# A nanobody against a bacterial NUDIX protein

## The starting interface

The starting design was a 122-residue nanobody (VHH) directed at a bacterial NUDIX domain-containing protein.

Target sequence: MSGKSAANSAADTSWESDGPRTHRVAVGAYIFREGRVLLVKRMNPPYTFAPPGGRLNVGEDPETGLRREVREETGLEIELLGLAHYWYGSMDGAKPELLCMNFLAESAEEDVRLSDEHSASVWASRADIESGTIQTLDEKGYGYRPEDILLAFDLYLQRQGVAR

Starting nanobody: EVQLQASGGGFVQPGGSLRLSCAASGSPISRYSIGWFRQAPGKEREFVSAIYSYGGGKSYYADSVKGRFTISRDNSKNTVYLQMNSLRAEDTATYYCAPLGWGSGGGYYYYWGQGTQVTVSS

The predicted pose of the binder on its target:
Amino acid sequence: MSGKSAANSAADTSWESDGPRTHRVAVGAYIFREGRVLLVKRMNPPYTFAPPGGRLNVGEDPETGLRREVREETGLEIELLGLAHYWYGSMDGAKPELLCMNFLAESAEEDVRLSDEHSASVWASRADIESGTIQTLDEKGYGYRPEDILLAFDLYLQRQGVAR
Amino acid sequence: EVQLQASGGGFVQPGGSLRLSCAASGSPISRYSIGWFRQAPGKEREFVSAIYSYGGGKSYYADSVKGRFTISRDNSKNTVYLQMNSLRAEDTATYYCAPLGWGSGGGYYYYWGQGTQVTVSS
Repeated sequence: MSGKSAANSAADTSWESDGPRTHRVAVGAYIFREGRVLLVKRMNPPYTFAPPGGRLNVGEDPETGLRREVREETGLEIELLGLAHYWYGSMDGAKPELLCMNFLAESAEEDVRLSDEHSASVWASRADIESGTIQTLDEKGYGYRPEDILLAFDLYLQRQGVAR
Repeated sequence: EVQLQASGGGFVQPGGSLRLSCAASGSPISRYSIGWFRQAPGKEREFVSAIYSYGGGKSYYADSVKGRFTISRDNSKNTVYLQMNSLRAEDTATYYCAPLGWGSGGGYYYYWGQGTQVTVSS
């Protein structure tokens, strides 16, 4: 029992005051369609491909926030299938750390309408990820690990009841 | 999960050379992109160099070390190396190696192990 807490509250009911806040939380979605996963190219550091997502608003549950972020960024409606994995860290080494929860999802729609926050999209196959042709890590090492994206493929297949 | 141990630091005169080692245990180093970082007293930790596990093992360098430092990987020894040539006083720092990318259990990136001290005396 030694987890770090950024809370520096004065009283039980004043955790929202001028004291330190808890960690920021973000959500992301591995959106699958026809054996491929959607990745979008970020316009802010790190300038890499990533699952669509963003930070949760205060009081917003993860599923509501994720559907909102995906709709805003891609125009897609998604079906959520459960949690895949999470990561903890800074977006670029200068920004405060956040916890990002990544979910498995599906879309019946293929047509992506990107917001200004992303410059490109790709429906990536497992082979595209394995080959390293899609850049998910920047030159300083920030971004999504290919092995976690491959894990998402494995988890998706397991939930769909197919052999891996 | 991979555990990394940096070693090979020491005292060296300006213009000299050192080779740092980042030895992996618990998992093959070939599965990870590895970065070297350094921190001098009173300064922020900074990126030095990286070698990726994908894309043919592409390497990257901070501008301050390009042409002087070379990163390499030897999978048979489960180790990543940083060859540091033409060392300067400003290279004095504690050097750390870490797996790159955002980790799903609080990556090594945020639980820095012991680094290895490099001191370049002018």

Residues are numbered sequentially along each chain, without an antibody numbering scheme. All structures and changes in binding were computed, and none was measured.

The nanobody sat against the target's Y86–G89 strand and L137–R145 loop. In CDR3, W102 lay among target residues P46, W87, M91 and Y142–Y144. Its neighbours G101 and G103 formed backbone hydrogen bonds with the target's G141 and Y88, while L100 touched G141 and S104 touched Y86. From CDR2, Y52 rested on the target's L137 and Y54 on its P146. Framework residues F47 and Y60 met target K140 and E139, respectively.

Each trial was made on, and compared with, the best design so far, called the template.

## CDR3 and the neighbouring binder loops

Trial 1 combined Y52->I, G103->V and Y110->I, and predicted affinity decreased. The variant could not be placed reliably on the target. In the template, Y52 had hydrogen-bonded to the backbone of target D138, which an isoleucine side chain cannot do. A branched valine might also have strained the backbone pairing of G103 with target Y88. Y110 had no consistent contact, and the individual effects could not be separated.

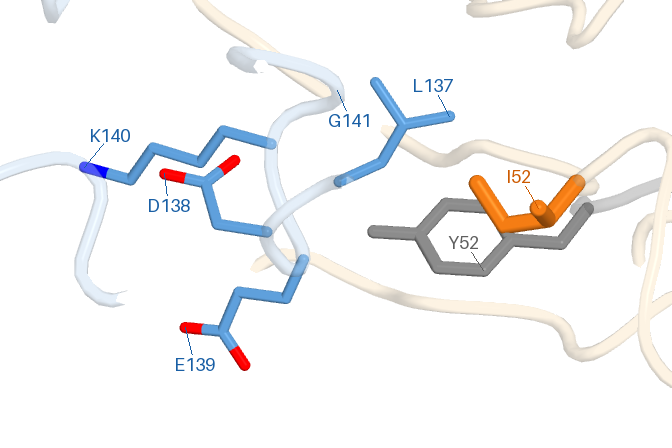
Y52->I beside target residues L137–G141, with the old side chain in gray, the new one in orange and the target's residues in blue. Only one of the repeated predictions is pictured each time, with dashes for its possible hydrogen bonds; the text counts only contacts that most of the models share.

In trial 2, S33->D, L100->K and S104->N were together predicted to weaken binding. No dependable model of the complex emerged. S33 had only grazed target L137, and S104 had rested on target Y86. L100 had touched target G141 and hydrogen-bonded through its backbone to target R145, so lysine may have brought a positive charge too near that arginine.

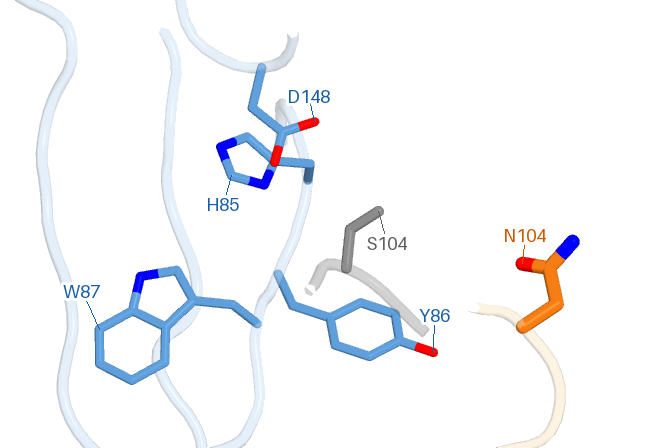
S104->N near target H85, Y86, W87 and D148, with the variant laid onto the template's pose.

Trial 3 made the single substitution G103->N, which was predicted to be about neutral. The asparagine kept the backbone pairing with target Y88 and added a hydrogen bond to target R145. Binder S104 also gained contact with target W87 and a hydrogen bond to target D148. There was evidently room for a side chain, but the added contacts did not explain the lack of improvement. The template kept glycine.

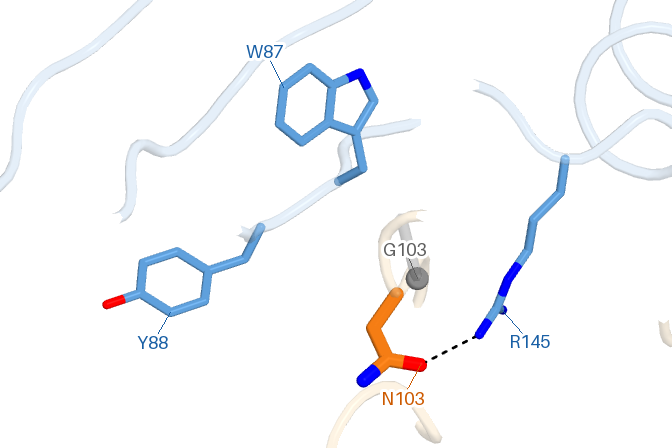
G103->N with target residues W87, Y88 and R145.

## The middle of CDR3

Predicted binding was weaker with W102->G and G105->T in trial 4. The variant's position on the target was uncertain. Glycine removed the whole indole ring that had lain among the target's W87, M91 and Y144, whereas G105 had merely brushed target Y86. Loss of the ring was the likelier cause, though this trial did not isolate it.

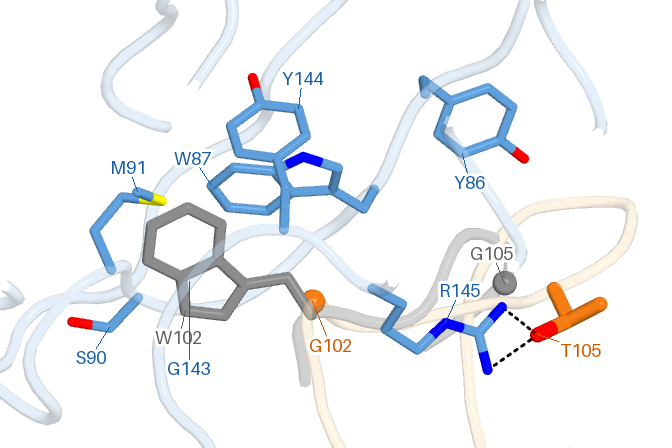
W102->G and G105->T near target Y86, W87, M91 and Y144.

Trial 5 tested W102->P alone, and it was predicted to be deleterious. No reliable binding arrangement was found. Besides filling a broad, largely nonpolar site, tryptophan had hydrogen-bonded to the backbone of target S90 and paired its own backbone with target G143. Proline is much smaller and has no NH group to donate a hydrogen bond, so it probably suited neither role.

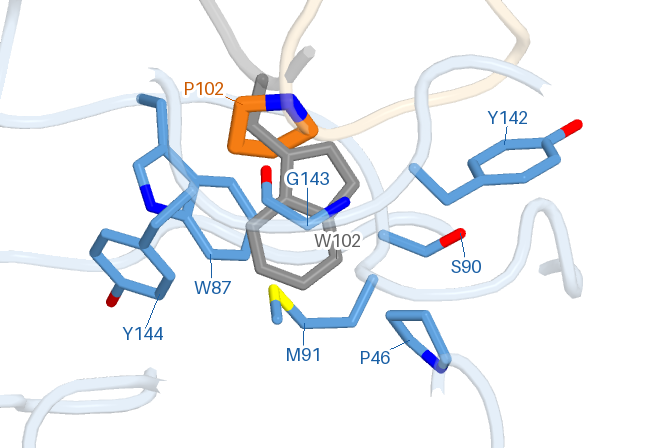
W102->P among target P46, W87, S90, M91 and Y142–Y144.

With G55->T and W102->N in trial 6, predicted affinity fell. The model did not settle on a trustworthy pose. Asparagine can donate a hydrogen bond, but it offers little of the flat, nonpolar surface of tryptophan. G55 had lain lightly against target S131 and G132, where a threonine may have added crowding.

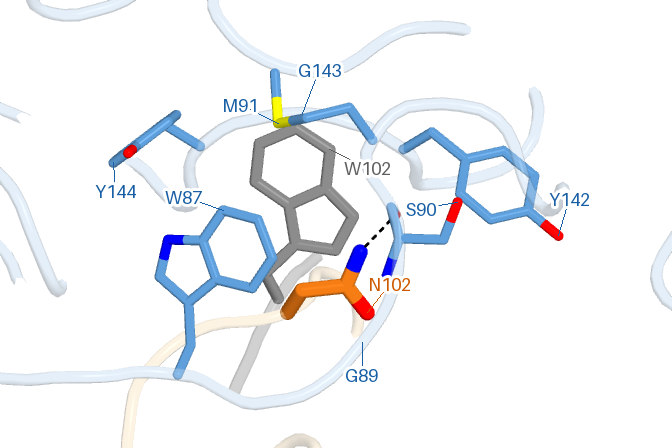
W102->N with target W87, S90, M91 and Y142–Y144.

Trial 7 paired G101->P with S104->V and was predicted to weaken binding. How this variant would sit remained unclear. The backbone of G101 had hydrogen-bonded to target G141 and R145, and proline, which is rigid and lacks an amide hydrogen, could have disrupted that arrangement. The effect of replacing serine with valine against target Y86 could not be judged separately.

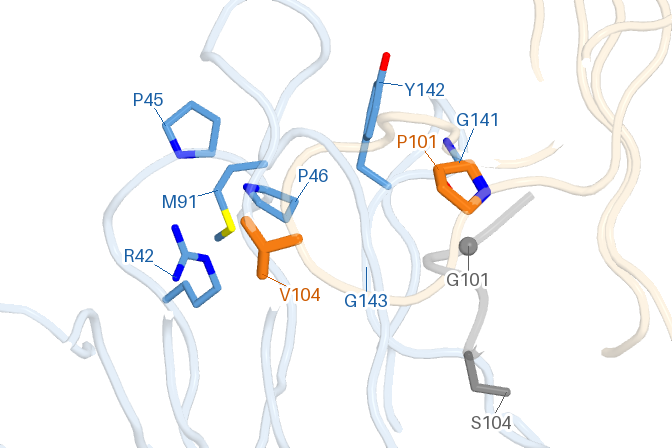
S104->V and G101->P, with the variant laid onto the template's pose, near target P46, M91 and G141–G143.

## The flanks of the interface

In trial 8, Y32->F and Y108->F each removed a hydroxyl group, and predicted affinity increased. Position 32 only skimmed target E147, before and after. Y108 had made no lasting contact, but F108 settled against target G141 and Y142. A less polar ring may have fitted that surface more readily, although neither substitution was tested alone. Both entered the template.

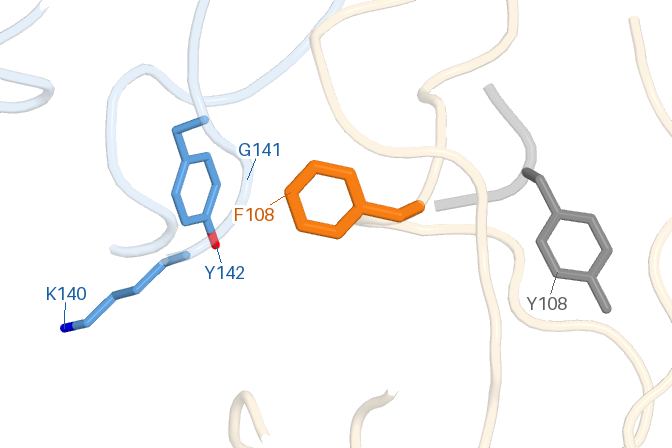
Y108->F beside target K140, G141 and Y142, with the old binder laid onto the new pose.

Trial 9 introduced G106->Y, F108->W and Y109->G, and predicted binding was weaker. The complex could not be modelled with confidence. F108 and Y109 had both leaned on target Y142, and the substitutions enlarged one ring and deleted the other. They also put a bulky residue where G106 had grazed target Y88. Either crowding or lost packing could have been responsible.

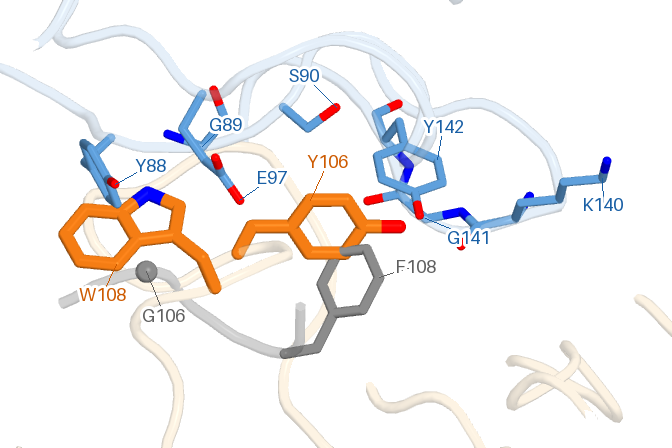
F108->W and G106->Y near target Y88–S90 and K140–Y142, with the variant laid onto the template's pose.

Y54->N, the only substitution in trial 10, was predicted to strengthen binding. The tyrosine had lain against target G132 and P146. Asparagine kept the P146 contact, touched target E130 and hydrogen-bonded to the backbone of target I129, at the end of a short helical stretch. Binder G55 also gained a backbone hydrogen bond with target E130. The shorter, polar side chain apparently let CDR2 reach backbone groups that the ring had left unused. N54 was carried forward.

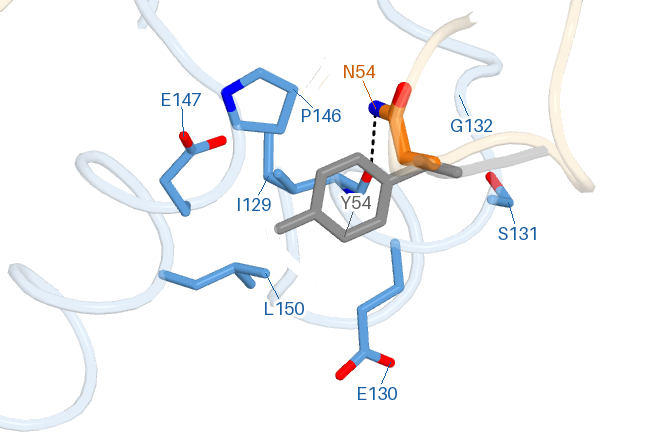
Y54->N beside target I129–G132 and P146.

Trial 11 brought together Y52->H, L100->I and S104->P, a set predicted to be beneficial. H52 kept the tyrosine's packing on target L137 and its hydrogen bond to the D138 backbone, but lost one that Y52 had by then formed with the L137 backbone. I100 touched target L137 as well as G141, and P104 lay on target Y86 as serine had. Target R145 lost its hydrogen bonds to the backbone at binder positions 100 and 101, and its salt bridge to binder E1.

Better nonpolar packing, or a CDR3 stiffened by proline, may have outweighed these losses, but no one substitution could be credited. All three joined the template.

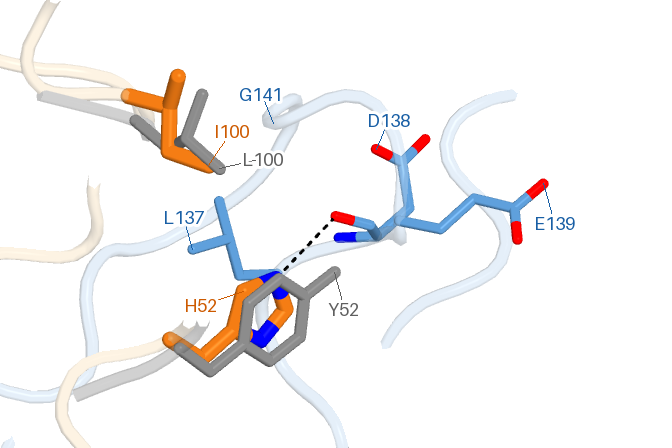
Y52->H and L100->I against target L137, D138, E139 and G141.

## CDR3 between the target's strand and loop

In trial 12, G101->L and W102->F lowered predicted affinity sharply. No credible pose was obtained. Phenylalanine is aromatic, but it is smaller than tryptophan and lacks the ring NH suited to bonding with the backbone of target S90. Leucine added bulk where G101 had paired with the backbone of target G141. Either change could have disturbed the fit.

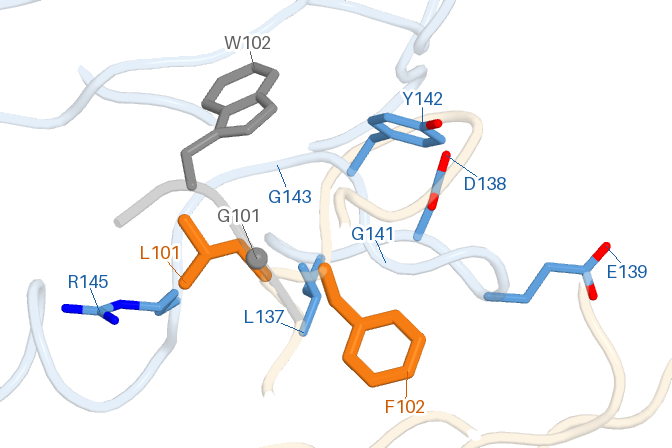
W102->F and G101->L near target G141–G143 and R145, with the variant laid onto the template's pose.

Trial 13, with I100->M, G103->R and Y109->F, gave weaker predicted binding. M100 touched target K140 and G141 but gave up L137. R103 kept the backbone pairing with target Y88, yet brought its positive charge close to target R145. In this template, Y109 had touched target G89, S90 and Y142 and hydrogen-bonded to the S90 backbone. F109, lacking the hydroxyl, retained only the Y142 contact. Each change offered a plausible cost.

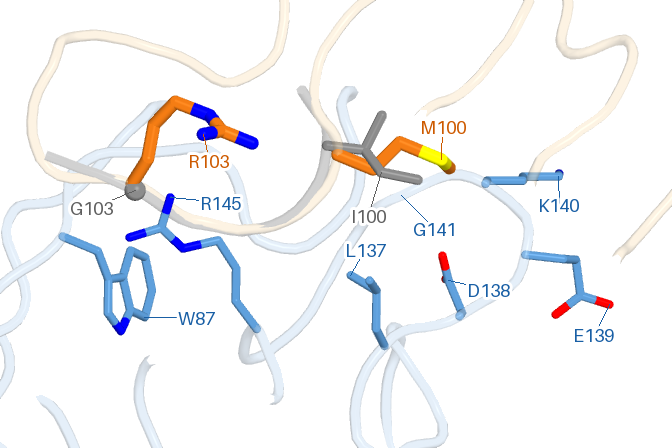
I100->M and G103->R with target W87, L137, K140, G141 and R145.

For G103->R, G106->S and G107->N in trial 14, predicted affinity decreased. R103 again paired with target Y88, and it now pressed against the like-charged R145 of the target. Neither S106 nor N107 held a stable contact. Binder W102 and F108 lost their packing on target Y142, and binder Y109 lost target G89. Since asparagine had been tolerated at 103, arginine's charge or length was a likely problem, though replacing the other glycines may also have reshaped the loop.

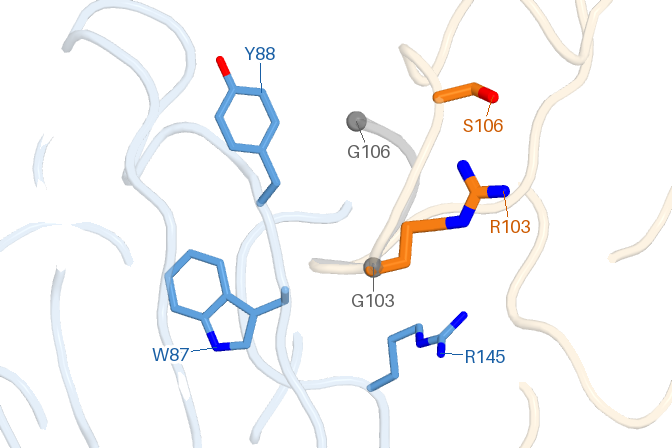
G103->R and G106->S near target W87, Y88 and R145.

Trial 15 combined S33->V, W102->M and P104->W, and predicted binding was much weaker. The variant had no well-supported placement. Methionine is hydrophobic but lacks the broad face and hydrogen-bond donor of the indole it replaced. The new tryptophan put a far larger group where proline had met target Y86, and it evidently did not compensate. S33 had been in only slight contact with target L137 and P146.

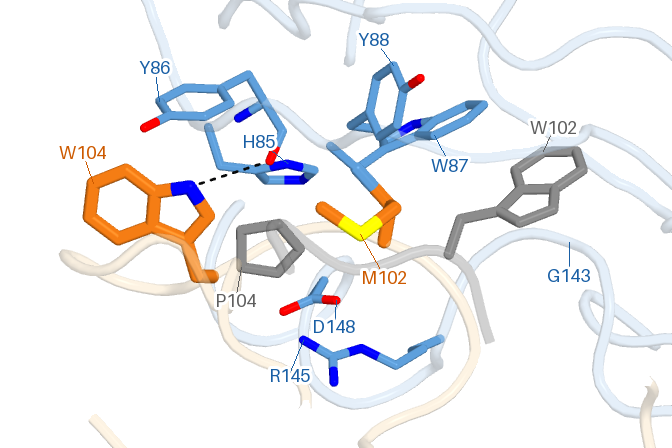
W102->M and P104->W near target Y86–Y88, G143 and R145.

In trial 16, R31->V, I100->K and P104->S were predicted to be strongly deleterious. The binding arrangement was left unresolved. Lysine put a charge where isoleucine had packed against target L137 and G141, echoing trial 2, although it was never tried alone. Serine undid any stiffening from proline, and R31 had made only glancing contact with target E147.

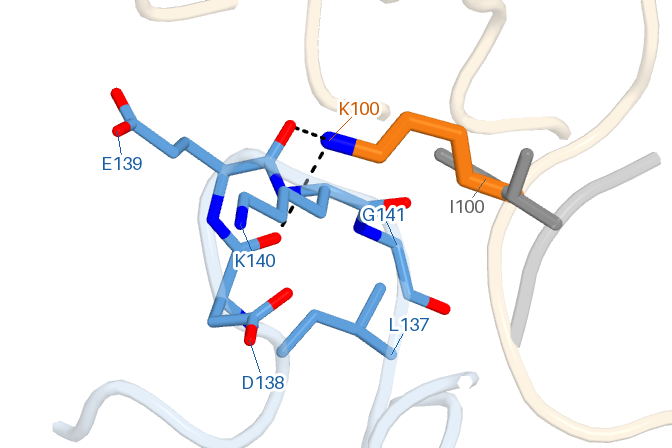
I100->K beside target residues L137–G141.

## The interface as a whole

The best design was the template from trial 11, carrying Y32->F, Y52->H, Y54->N, L100->I, S104->P and Y108->F. Its predicted binding was much stronger than that of the starting design, and its interface was modelled with moderate confidence.

Final nanobody: EVQLQASGGGFVQPGGSLRLSCAASGSPISRFSIGWFRQAPGKEREFVSAIHSNGGGKSYYADSVKGRFTISRDNSKNTVYLQMNSLRAEDTATYYCAPIGWGPGGGFYYYWGQGTQVTVSS

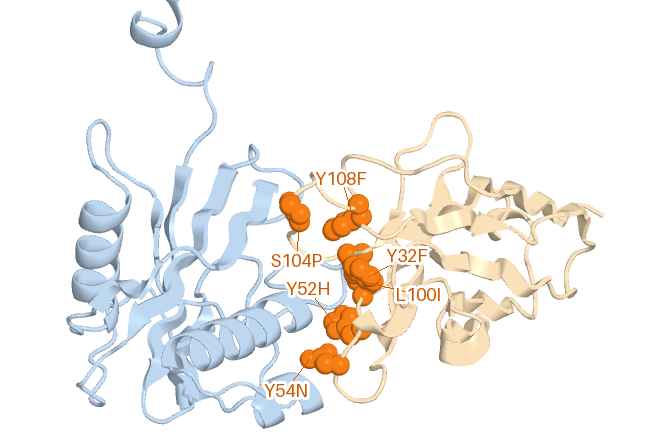
The whole final complex, with the target in pale blue, the binder in pale orange and the side chains that differ from the start as orange spheres.

The predictions favored a binder built around W102, with its ring among the target's P46, W87, M91 and Y142–Y144. Every variant that replaced it had weaker predicted binding, although only proline was tried alone. On either side, the backbones of G101 and G103 paired with target G141 and Y88. Glycine suited both positions, and asparagine was tolerated at 103.

Around this core, the favored design had nonpolar I100 against target L137 and G141, compact P104 on target Y86, and aromatic F108 and Y109 on target Y142, with Y109 also bonding to the S90 backbone. Most of these preferences came from combined substitutions. In CDR2, position 52 held a ring able to hydrogen-bond to the backbone of target D138. The clearest single gain came from a small, polar asparagine at 54, bonding to the backbone of target I129. Framework F47 and Y60 lay on target E139 and K140 and were never varied.

The predictions argued against replacing W102 and, more tentatively, against proline or leucine at 101, positive charge at 100 or 103, and losing the hydroxyl of Y109.